# Shaping a minibinder against an archaeal Roadblock/LC7 protein

A leucine on a loop, two places along from an aspartate, sets a greasy side chain beside a negative charge on the Roadblock/LC7 domain-containing protein of Candidatus Altarchaeota. This loop and a neighbouring helix form most of the site for a helical minibinder of 94 residues. All structures and binding outcomes here are computed predictions, not measurements.

Target: MPESKKESLLRVLKELASIGDIEGSAIVTRDGLLIASDLSADIDAETLAAMSATMVGAAETAVSELKRGTVERVIAEGEQTKLITTGAGPNAVLVSMVNKSANLGLILVEMKRTAHMIEKEME

Starting binder: DRVEEQEELFREAVAKLPPEIQRAFASGTLEGLKIIIRWMLANYPGLSDGIRAFLRTAYAQVEALEAHADPSDPLVQRQIRQAFNALKVIVRKQ

The two are predicted to dock like this:
Amino acid sequence: MPESKKESLLRVLKELASIGDIEGSAIVTRDGLLIASDLSADIDAETLAAMSATMVGAAETAVSELKRGTVERVIAEGEQTKLITTGAGPNAVLVSMVNKSANLGLILVEMKRTAHMIEKEME
Amino acid sequence: DRVEEQEELFREAVAKLPPEIQRAFASGTLEGLKIIIRWMLANYPGLSDGIRAFLRTAYAQVEALEAHADPSDPLVQRQIRQAFNALKVIVRKQ
């Protein structure tokens, strides 16, 4: 049976999780709707989707007002985790929860690769 | 798909609200957002401090859009959709 788009997106999230230090990830629309998630049951995926889209939108407005290009990613660093967003095409965003000890450089590279895969799957 | 399922759950949750609030969600307007936000702050006593702060900030952002925004701007239209979707999530979680 050929893999559905939903199955492909979930596989991509599972592959991202395999590099370690990623606590969970989601693919969300830029309007704040949830497309796919690989999150533990205690994380409210719908709330994460809505709030992440709002955060990205605010960052896009701020950078646009400053005339310093476009938003590539947004990082919110909390006491115990980082919330990292990266664009995944014109209609989607990849969101990851990353533990505070992670090698951020590796995480950012793998998220960018994953976002390109998501963009291609959604074309 | 997951988006379509989420939208159905939103419709079910909104259908349980008072008729005025249902109409505000259906309106798609900045005034509708203000009606919903005021209603939530008055009628949802269990909201976390974080959600209350989000609602107050959202209200101020709606007022700024009313005062300054070009309503035909696609970025403004996206901000409105983001706001309605965030409010629907709050409804579903109450």
């Amino acid at each position: 049976m050929p893999e559905s788009k939903k199955e492909s997106l979930l596989r991509v999230l599972k592959e991202l999780a395999s590099i370690g230090d990623i606590e969970g990830s989601a693919i969300v629309t830029r309007d704040g709707l949830l497309i796919a998630s690989d999150l533990s049951a205690d994380i409210d995926a719908e709330t994460l989707a809505a709030m992440s889209a709002t955060m990205v939108g605010a960052a896009e407005t701020a950078v646009s007002e400053l005339k310093r290009g476009t938003v590539e990613r947004v990082i919110a660093e909390g006491e115990q985790t980082k919330l990292i967003t990266t664009g995944a095409g014109p209609n989607a965003v990849l969101v990851s929860m990353v533990n505070k000890s992670a090698n951020l450089g590796l995480i950012l590279v793998e998220m960018k690769r994953t976002a390109h895969m998501i963009e291609k799957e959604m074309e | 798909d997951r988006v379509e399922e989420q939208e159905e759950l939103f419709r079910e949750a909104v259908a349980k609200l008072p008729p005025e609030i249902q109409r505000a969600f259906a309106s798609g307007t900045l005034e509708g957002l203000k009606i919903i936000i005021r209603w939530m702050l008055a009628n949802y006593p269990g909201l976390s401090d974080g959600i209350r702060a989000f609602l107050r900030t959202a209200y101020a952002q709606v007022e700024a859009l009313e005062a300054h925004a070009d309503p035909s701007d696609p970025l403004v239209q996206r901000q409105i959709r983001q706001a309605f979707n965030a409010l629907k999530v709050i409804v579903r979680k109450q």

The leucine is target Leu33, surrounded at first by Val3, Gln6, Glu7 and Phe10 of the binder's first helix. The binder's fifth helix pairs Arg78 and Arg81 with target Asp31, and places Arg92 and Lys93 at the acidic patch of target Asp44 and Glu46. Each step applies one or more swaps to the parent, the best binder so far.

## Step 1: Arg2Asn and Phe10Asn

With Arg2Asn and Phe10Asn, predicted affinity rises, and the variant becomes the parent. Binder position 2 lets go of target Leu34, and position 10 now only grazes target Leu33. In exchange, binder Gln6 settles against target Leu34, and binder Phe54 against target Thr54. Smaller side chains may let the binder seat better, though neither swap can be credited alone.

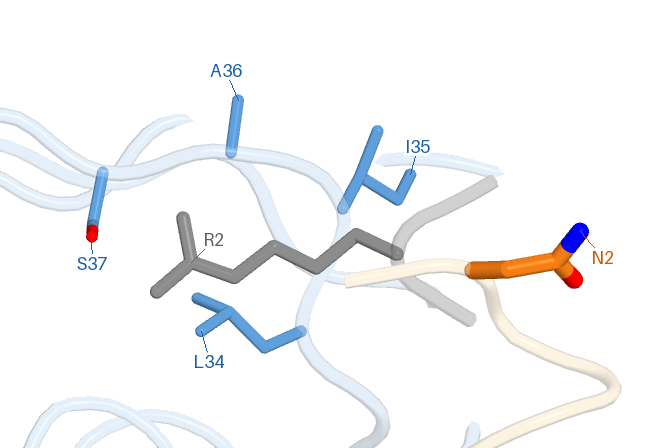
Arg2Asn near target Leu34 and Ile35, with the old side chain gray, the new one orange and target residues blue. Each close-up shows one of several predicted models, with close polar atoms joined by dashes; only those that persist from model to model count as bonds in the text.

## Step 2: Gln6Tyr and Phe54Ser

Gln6Tyr and Phe54Ser send computed binding sharply down, so the parent stays. Tyrosine still lies against target Leu34 and Glu46 but lacks glutamine's hydrogen bond to the Leu34 backbone. In the binder's fourth helix, the small serine gives up phenylalanine's contacts with target Met51 and Thr54. Either loss could matter.

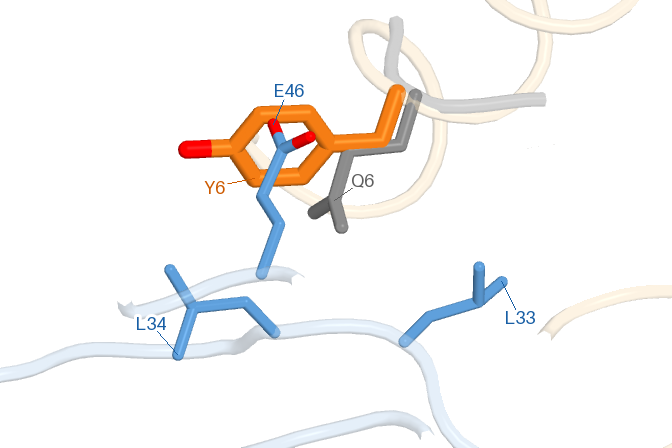
Gln6Tyr beside target Leu33, Leu34 and Glu46.

## Step 3: Gln6Phe and Arg81Tyr

Pairing Gln6Phe with Arg81Tyr makes predicted affinity fall steeply, and both are dropped. The phenylalanine ring touches target Leu33 but cannot hydrogen bond to the Leu34 backbone. Tyrosine remains against target Asp31, without the charge for arginine's salt bridge. At both positions, simple contact replaces a specific polar interaction.

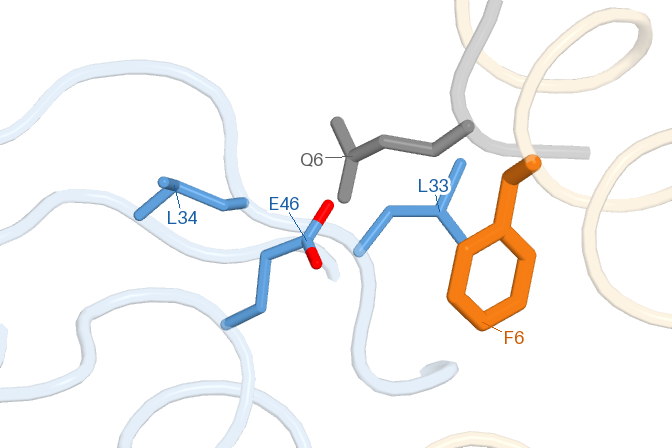
Gln6Phe with target Leu33, Leu34 and Glu46.

## Step 4: Ala83Tyr

Computed binding goes up with Ala83Tyr, which is carried forward. Alanine, in the binder's fifth helix, hardly reaches target Thr54, whereas tyrosine rests against it. The ring probably fills unused space beside the target helix, where threonine offers a partly nonpolar surface.

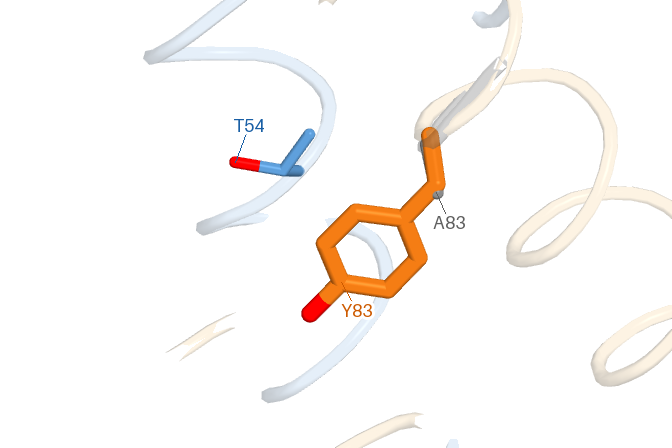
Ala83Tyr next to target Thr54.

## Step 5: Gln79Val and Asn85Arg

After Gln79Val and Asn85Arg, predicted affinity falls far below that of the parent, which is retained. Valine keeps contact with target Gly57 but loses glutamine's hydrogen bond to target Thr61. Arginine preserves the bond to the backbone of target Asp31 and spreads across the loop, while binder Arg81 and Ile90 lose packing. The missing bond, crowding at the loop, or both may be responsible.

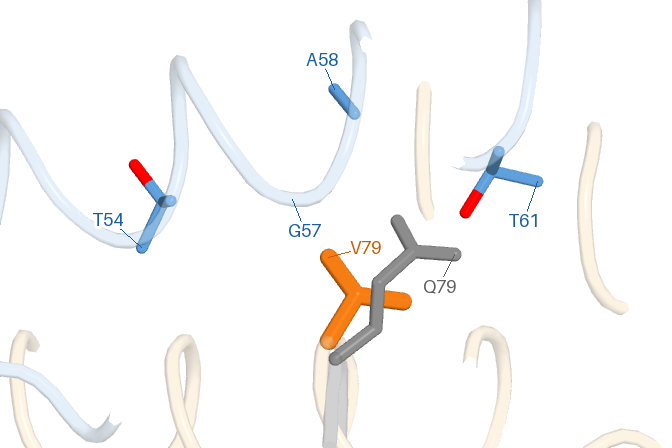
Gln79Val facing target Gly57 and Thr61.

## Step 6: Asn2Arg, Ile21Val and Arg23Glu

Asn2Arg, Ile21Val and Arg23Glu leave computed binding about level and are not kept. In this parent, binder Asn2 hydrogen bonds to the backbone of target Leu34; arginine trades that bond for packing against the same residue. Binder positions 21 and 23, in the second helix, have no lasting target contact before or after.

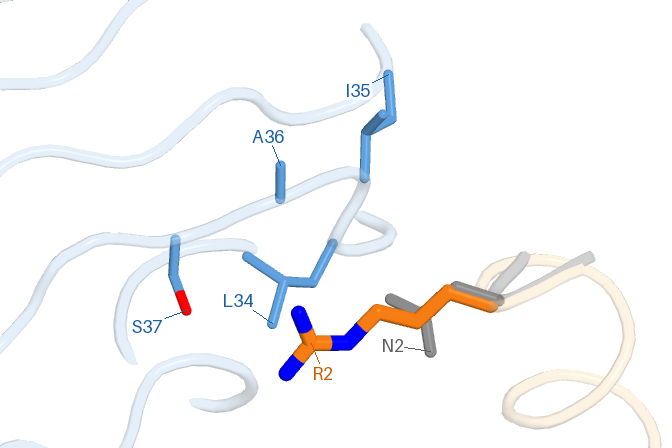
Asn2Arg near target Leu34, Ile35 and Ala36.

## Step 7: Gly46Asn, Gln61Glu and Lys93Arg

Predicted affinity rises with Gly46Asn, Gln61Glu and Lys93Arg, and all three enter the parent. Only position 93 engages the target: lysine forms salt bridges with target Asp44 and Glu46, arginine with Asp44 alone. Elsewhere, binder Asn2 now bonds to the backbone of target Ile35, and binder Asn85 meets target Leu33. A small shift in seating may help, but the swapped residues' own contacts do not explain the gain.

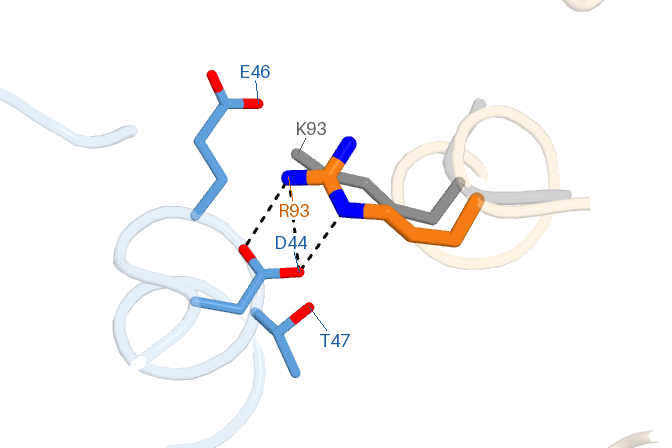
Lys93Arg beside target Asp44, Glu46 and Thr47.

## Step 8: Gln79Val and Tyr83Leu

Under Gln79Val and Tyr83Leu, computed binding goes down a long way, and the parent stands. Valine again forfeits the hydrogen bond to target Thr61, while leucine scarcely reaches target Thr54. Being hydrophobic is apparently not enough to replace a polar tip or a long ring, although the two effects cannot be separated.

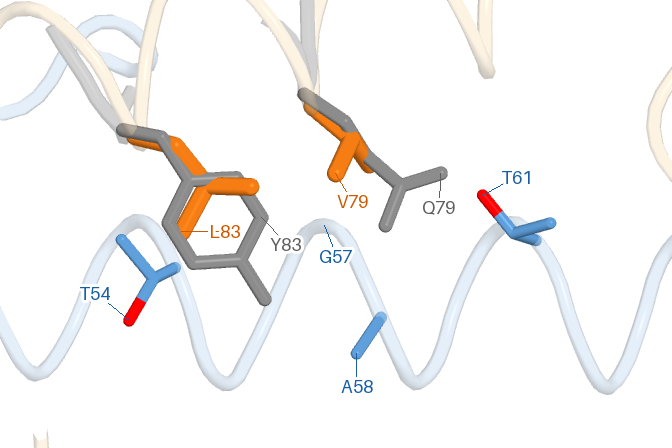
Gln79Val and Tyr83Leu opposite target Thr54, Gly57 and Thr61.

## Step 9: Asn10Ala and Ala86Gln

Asn10Ala and Ala86Gln bring a large fall in predicted affinity and are discarded. The variant cannot be placed reliably on the target, so its contacts are unknown. In the parent, binder Asn10 just brushes target Leu33, and binder Ala86 lightly touches target Ala50 and Thr54. Glutamine may be too large for that gap, but this is conjecture.

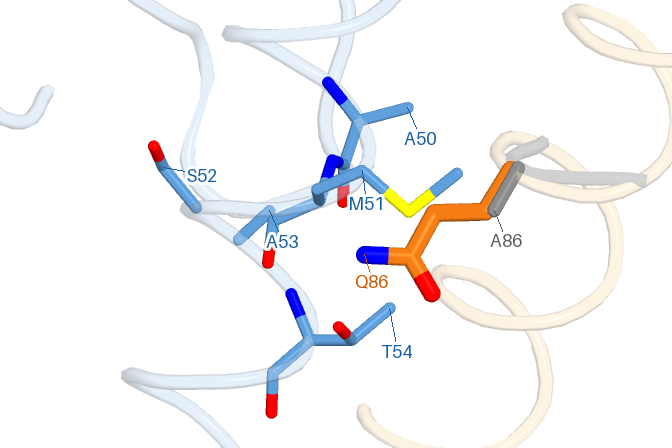
Ala86Gln near target Ala50 and Thr54, with the variant laid onto the parent's pose.

## Step 10: Asn2Trp, Gln6Phe and Arg78Asp

Together, Asn2Trp, Gln6Phe and Arg78Asp drive computed binding far down, and none is kept. The two rings touch target Ile35 and Leu33, but the hydrogen bonds to the target backbone at Ile35 and Leu34 disappear. Aspartate replaces a salt bridge to target Asp31 with a nearby like charge, which probably adds repulsion.

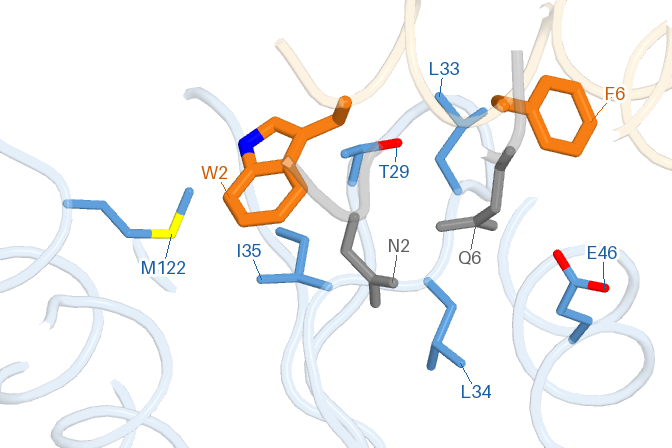
Asn2Trp and Gln6Phe near target Leu33, Leu34 and Ile35, with the parent laid onto the new pose.

## Step 11: Asn2Glu and Glu61Gln

Predicted affinity holds roughly steady with Asn2Glu and Glu61Gln, so the parent is unchanged. Binder position 2 exchanges its bond to the backbone of target Ile35 for a salt bridge with target Lys6, plausibly an even trade. Binder position 61 still makes no stable contact with the target.

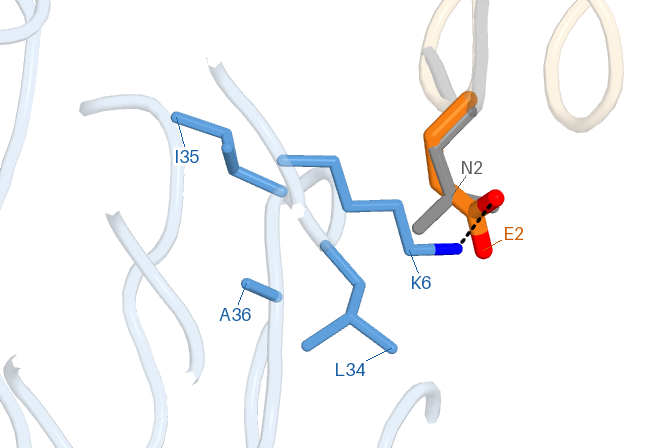
Asn2Glu with target Lys6 and Ile35.

## Step 12: Arg78Leu

Arg78Leu makes little difference to computed binding and is not adopted. Binder Arg78 forms a salt bridge with target Asp31 but also lies near the positive target Arg30. Leucine touches both without a charge, and binder Arg81 loses its own bridge to Asp31. Relief from repulsion may offset the lost attraction.

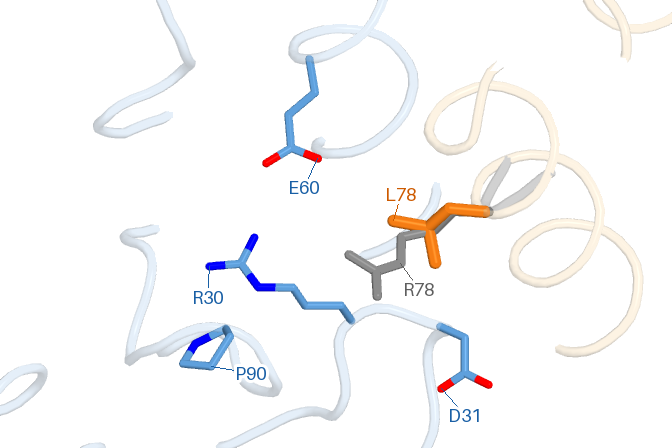
Arg78Leu beside target Arg30 and Asp31.

## Step 13: Tyr83Ser

With Tyr83Ser alone, predicted affinity falls sharply, and tyrosine stays. Serine makes only glancing contact with target Thr54. The effects spread: binder Asn2 loses its bond to target Ile35, and binder Asn85 leaves target Leu33, while new contacts form at target Ala50 and Met51. The ring may therefore help set how the whole binder sits.

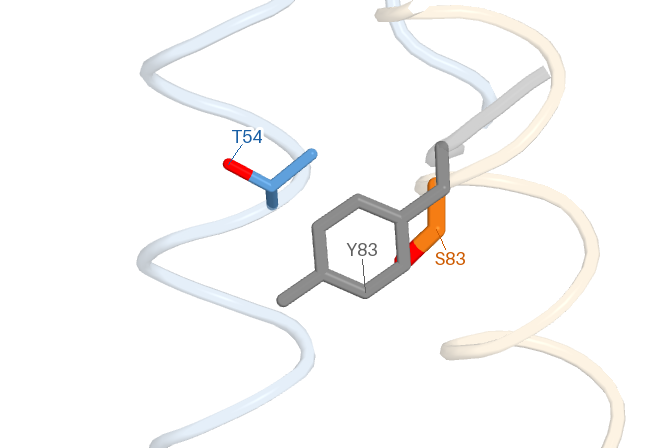
Tyr83Ser next to target Thr54.

## Step 14: Gln6Arg, Phe54Leu and Leu75Thr

Computed binding goes down heavily with Gln6Arg, Phe54Leu and Leu75Thr, leaving the parent in place. Arginine keeps the backbone bond to target Leu34 and adds a salt bridge with target Glu46, but leaves target Leu33. Leucine reaches target Met51 but not Thr54, and threonine still touches target Glu60. Lost packing may outweigh the new charge pair, though the contacts single out no cause.

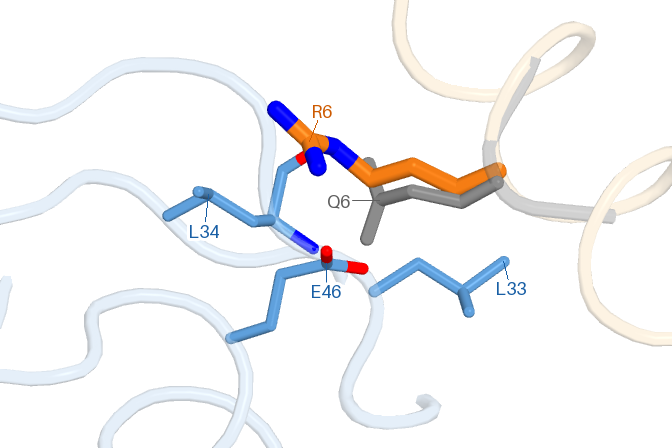
Gln6Arg among target Leu33, Leu34 and Glu46.

## Step 15: Tyr83Ala

Tyr83Ala produces a steep fall in predicted affinity and is set aside. Like serine, alanine barely reaches target Thr54, and the same distant contacts with target Ile35 and Leu33 vanish. Since a polar and a nonpolar small residue fare alike, the missing bulk is the likely cause.

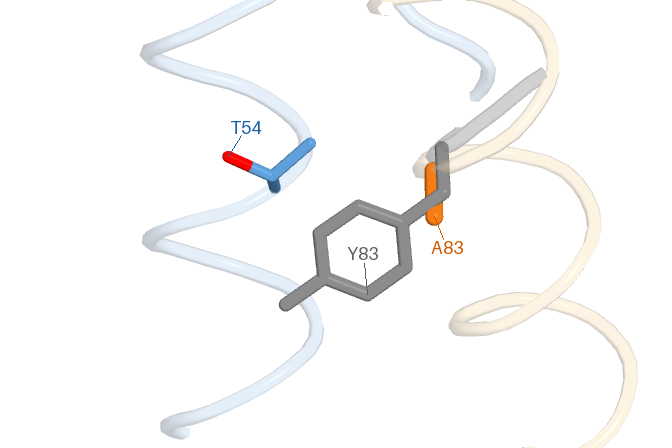
Tyr83Ala facing target Thr54.

## Step 16: Gln79Leu and Asn85Phe

When Gln79Leu accompanies Asn85Phe, computed binding goes far down, and the parent remains. Leucine lies along target Thr54, Gly57 and Ala58, and phenylalanine covers target Gly32, Leu33 and Ala50. However, these positions lose their hydrogen bonds to target Thr61 and the Asp31 backbone. Broader packing seems a poor substitute, perhaps because covering polar groups without partnering them is costly.

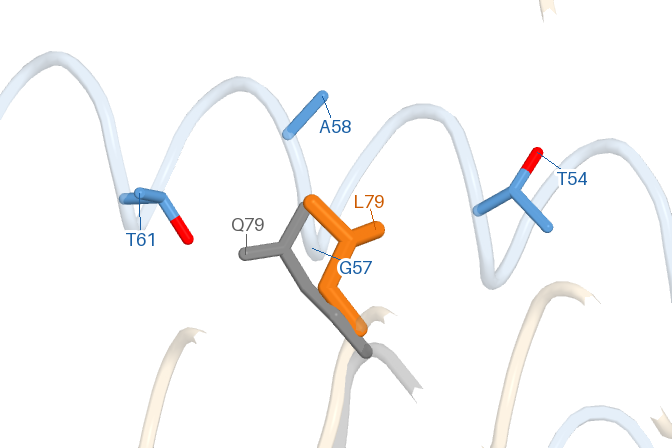
Gln79Leu along target Thr54, Gly57, Ala58 and Thr61.

## Step 17: Asn2Glu, Val3Ala and Ala15Arg

With Asn2Glu, Val3Ala and Ala15Arg, predicted affinity falls, and the swaps are dropped. Glutamate again pairs with target Lys6, and binder position 15 has no steady partner on the target. Alanine still touches target Leu33 but offers less surface than valine, and binder Asn85 loses contact with that leucine. Because Asn2Glu is tolerated in step 11, thinner cover of Leu33 is a plausible cause, though not an isolated one.

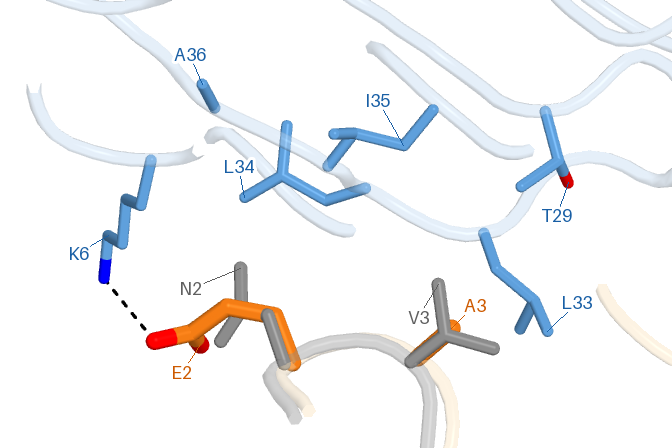
Asn2Glu and Val3Ala near target Lys6, Leu33 and Ile35.

## The resulting design

The best design is the parent formed in step 7, carrying Arg2Asn, Phe10Asn, Gly46Asn, Gln61Glu, Ala83Tyr and Lys93Arg. Its predicted affinity is far above that of the starting binder, and its interface is modelled with confidence.

Final binder: DNVEEQEELNREAVAKLPPEIQRAFASGTLEGLKIIIRWMLANYPNLSDGIRAFLRTAYAEVEALEAHADPSDPLVQRQIRQYFNALKVIVRRQ

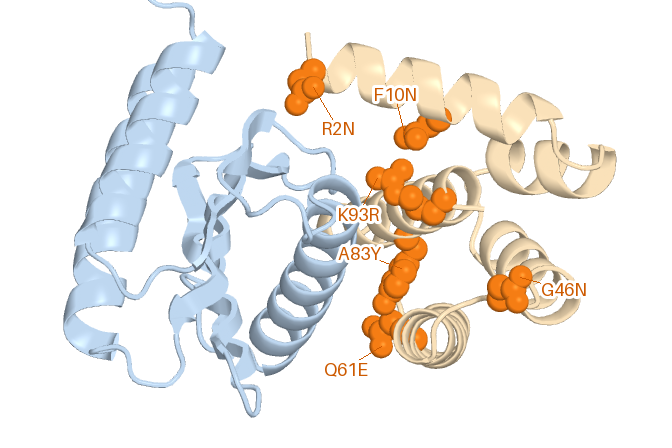
The final complex, with the target pale blue, the binder pale orange and side chains that differ from the start as orange spheres.

## What this target wants

Along the target helix, the predictions favor aromatic bulk at Thr54. Binder Tyr83 has the clearest support, from single swaps in both directions. Binder Phe54 spans target Met51 and Thr54, with binder Val89 and Ile90 extending the nonpolar contact to target Thr47 and Met51.

They also favor amide side chains that hydrogen bond to the target: binder Gln6 to the Leu34 backbone, Gln79 to Thr61, and Asn85 to the Asp31 backbone. This evidence comes from combined swaps, so individual shares are uncertain. Binder Gln82 makes similar backbone bonds but is untested, and binder Val3 and Glu7 help cover target Leu33.

Positive side chains at binder positions 81, 92 and 93 match target Asp31, Glu46 and Asp44 in the model. Binder position 78 also accepts leucine, and position 2 tolerates several polar residues.

The predictions argue against small residues at binder position 83 and, less directly, against rings or hydrophobic groups replacing the bonding amides, a smaller side chain at 3 or 54, an acid at 78, and a larger residue at 86. They favor adding bulk where there is room while preserving the hydrogen bonds around it.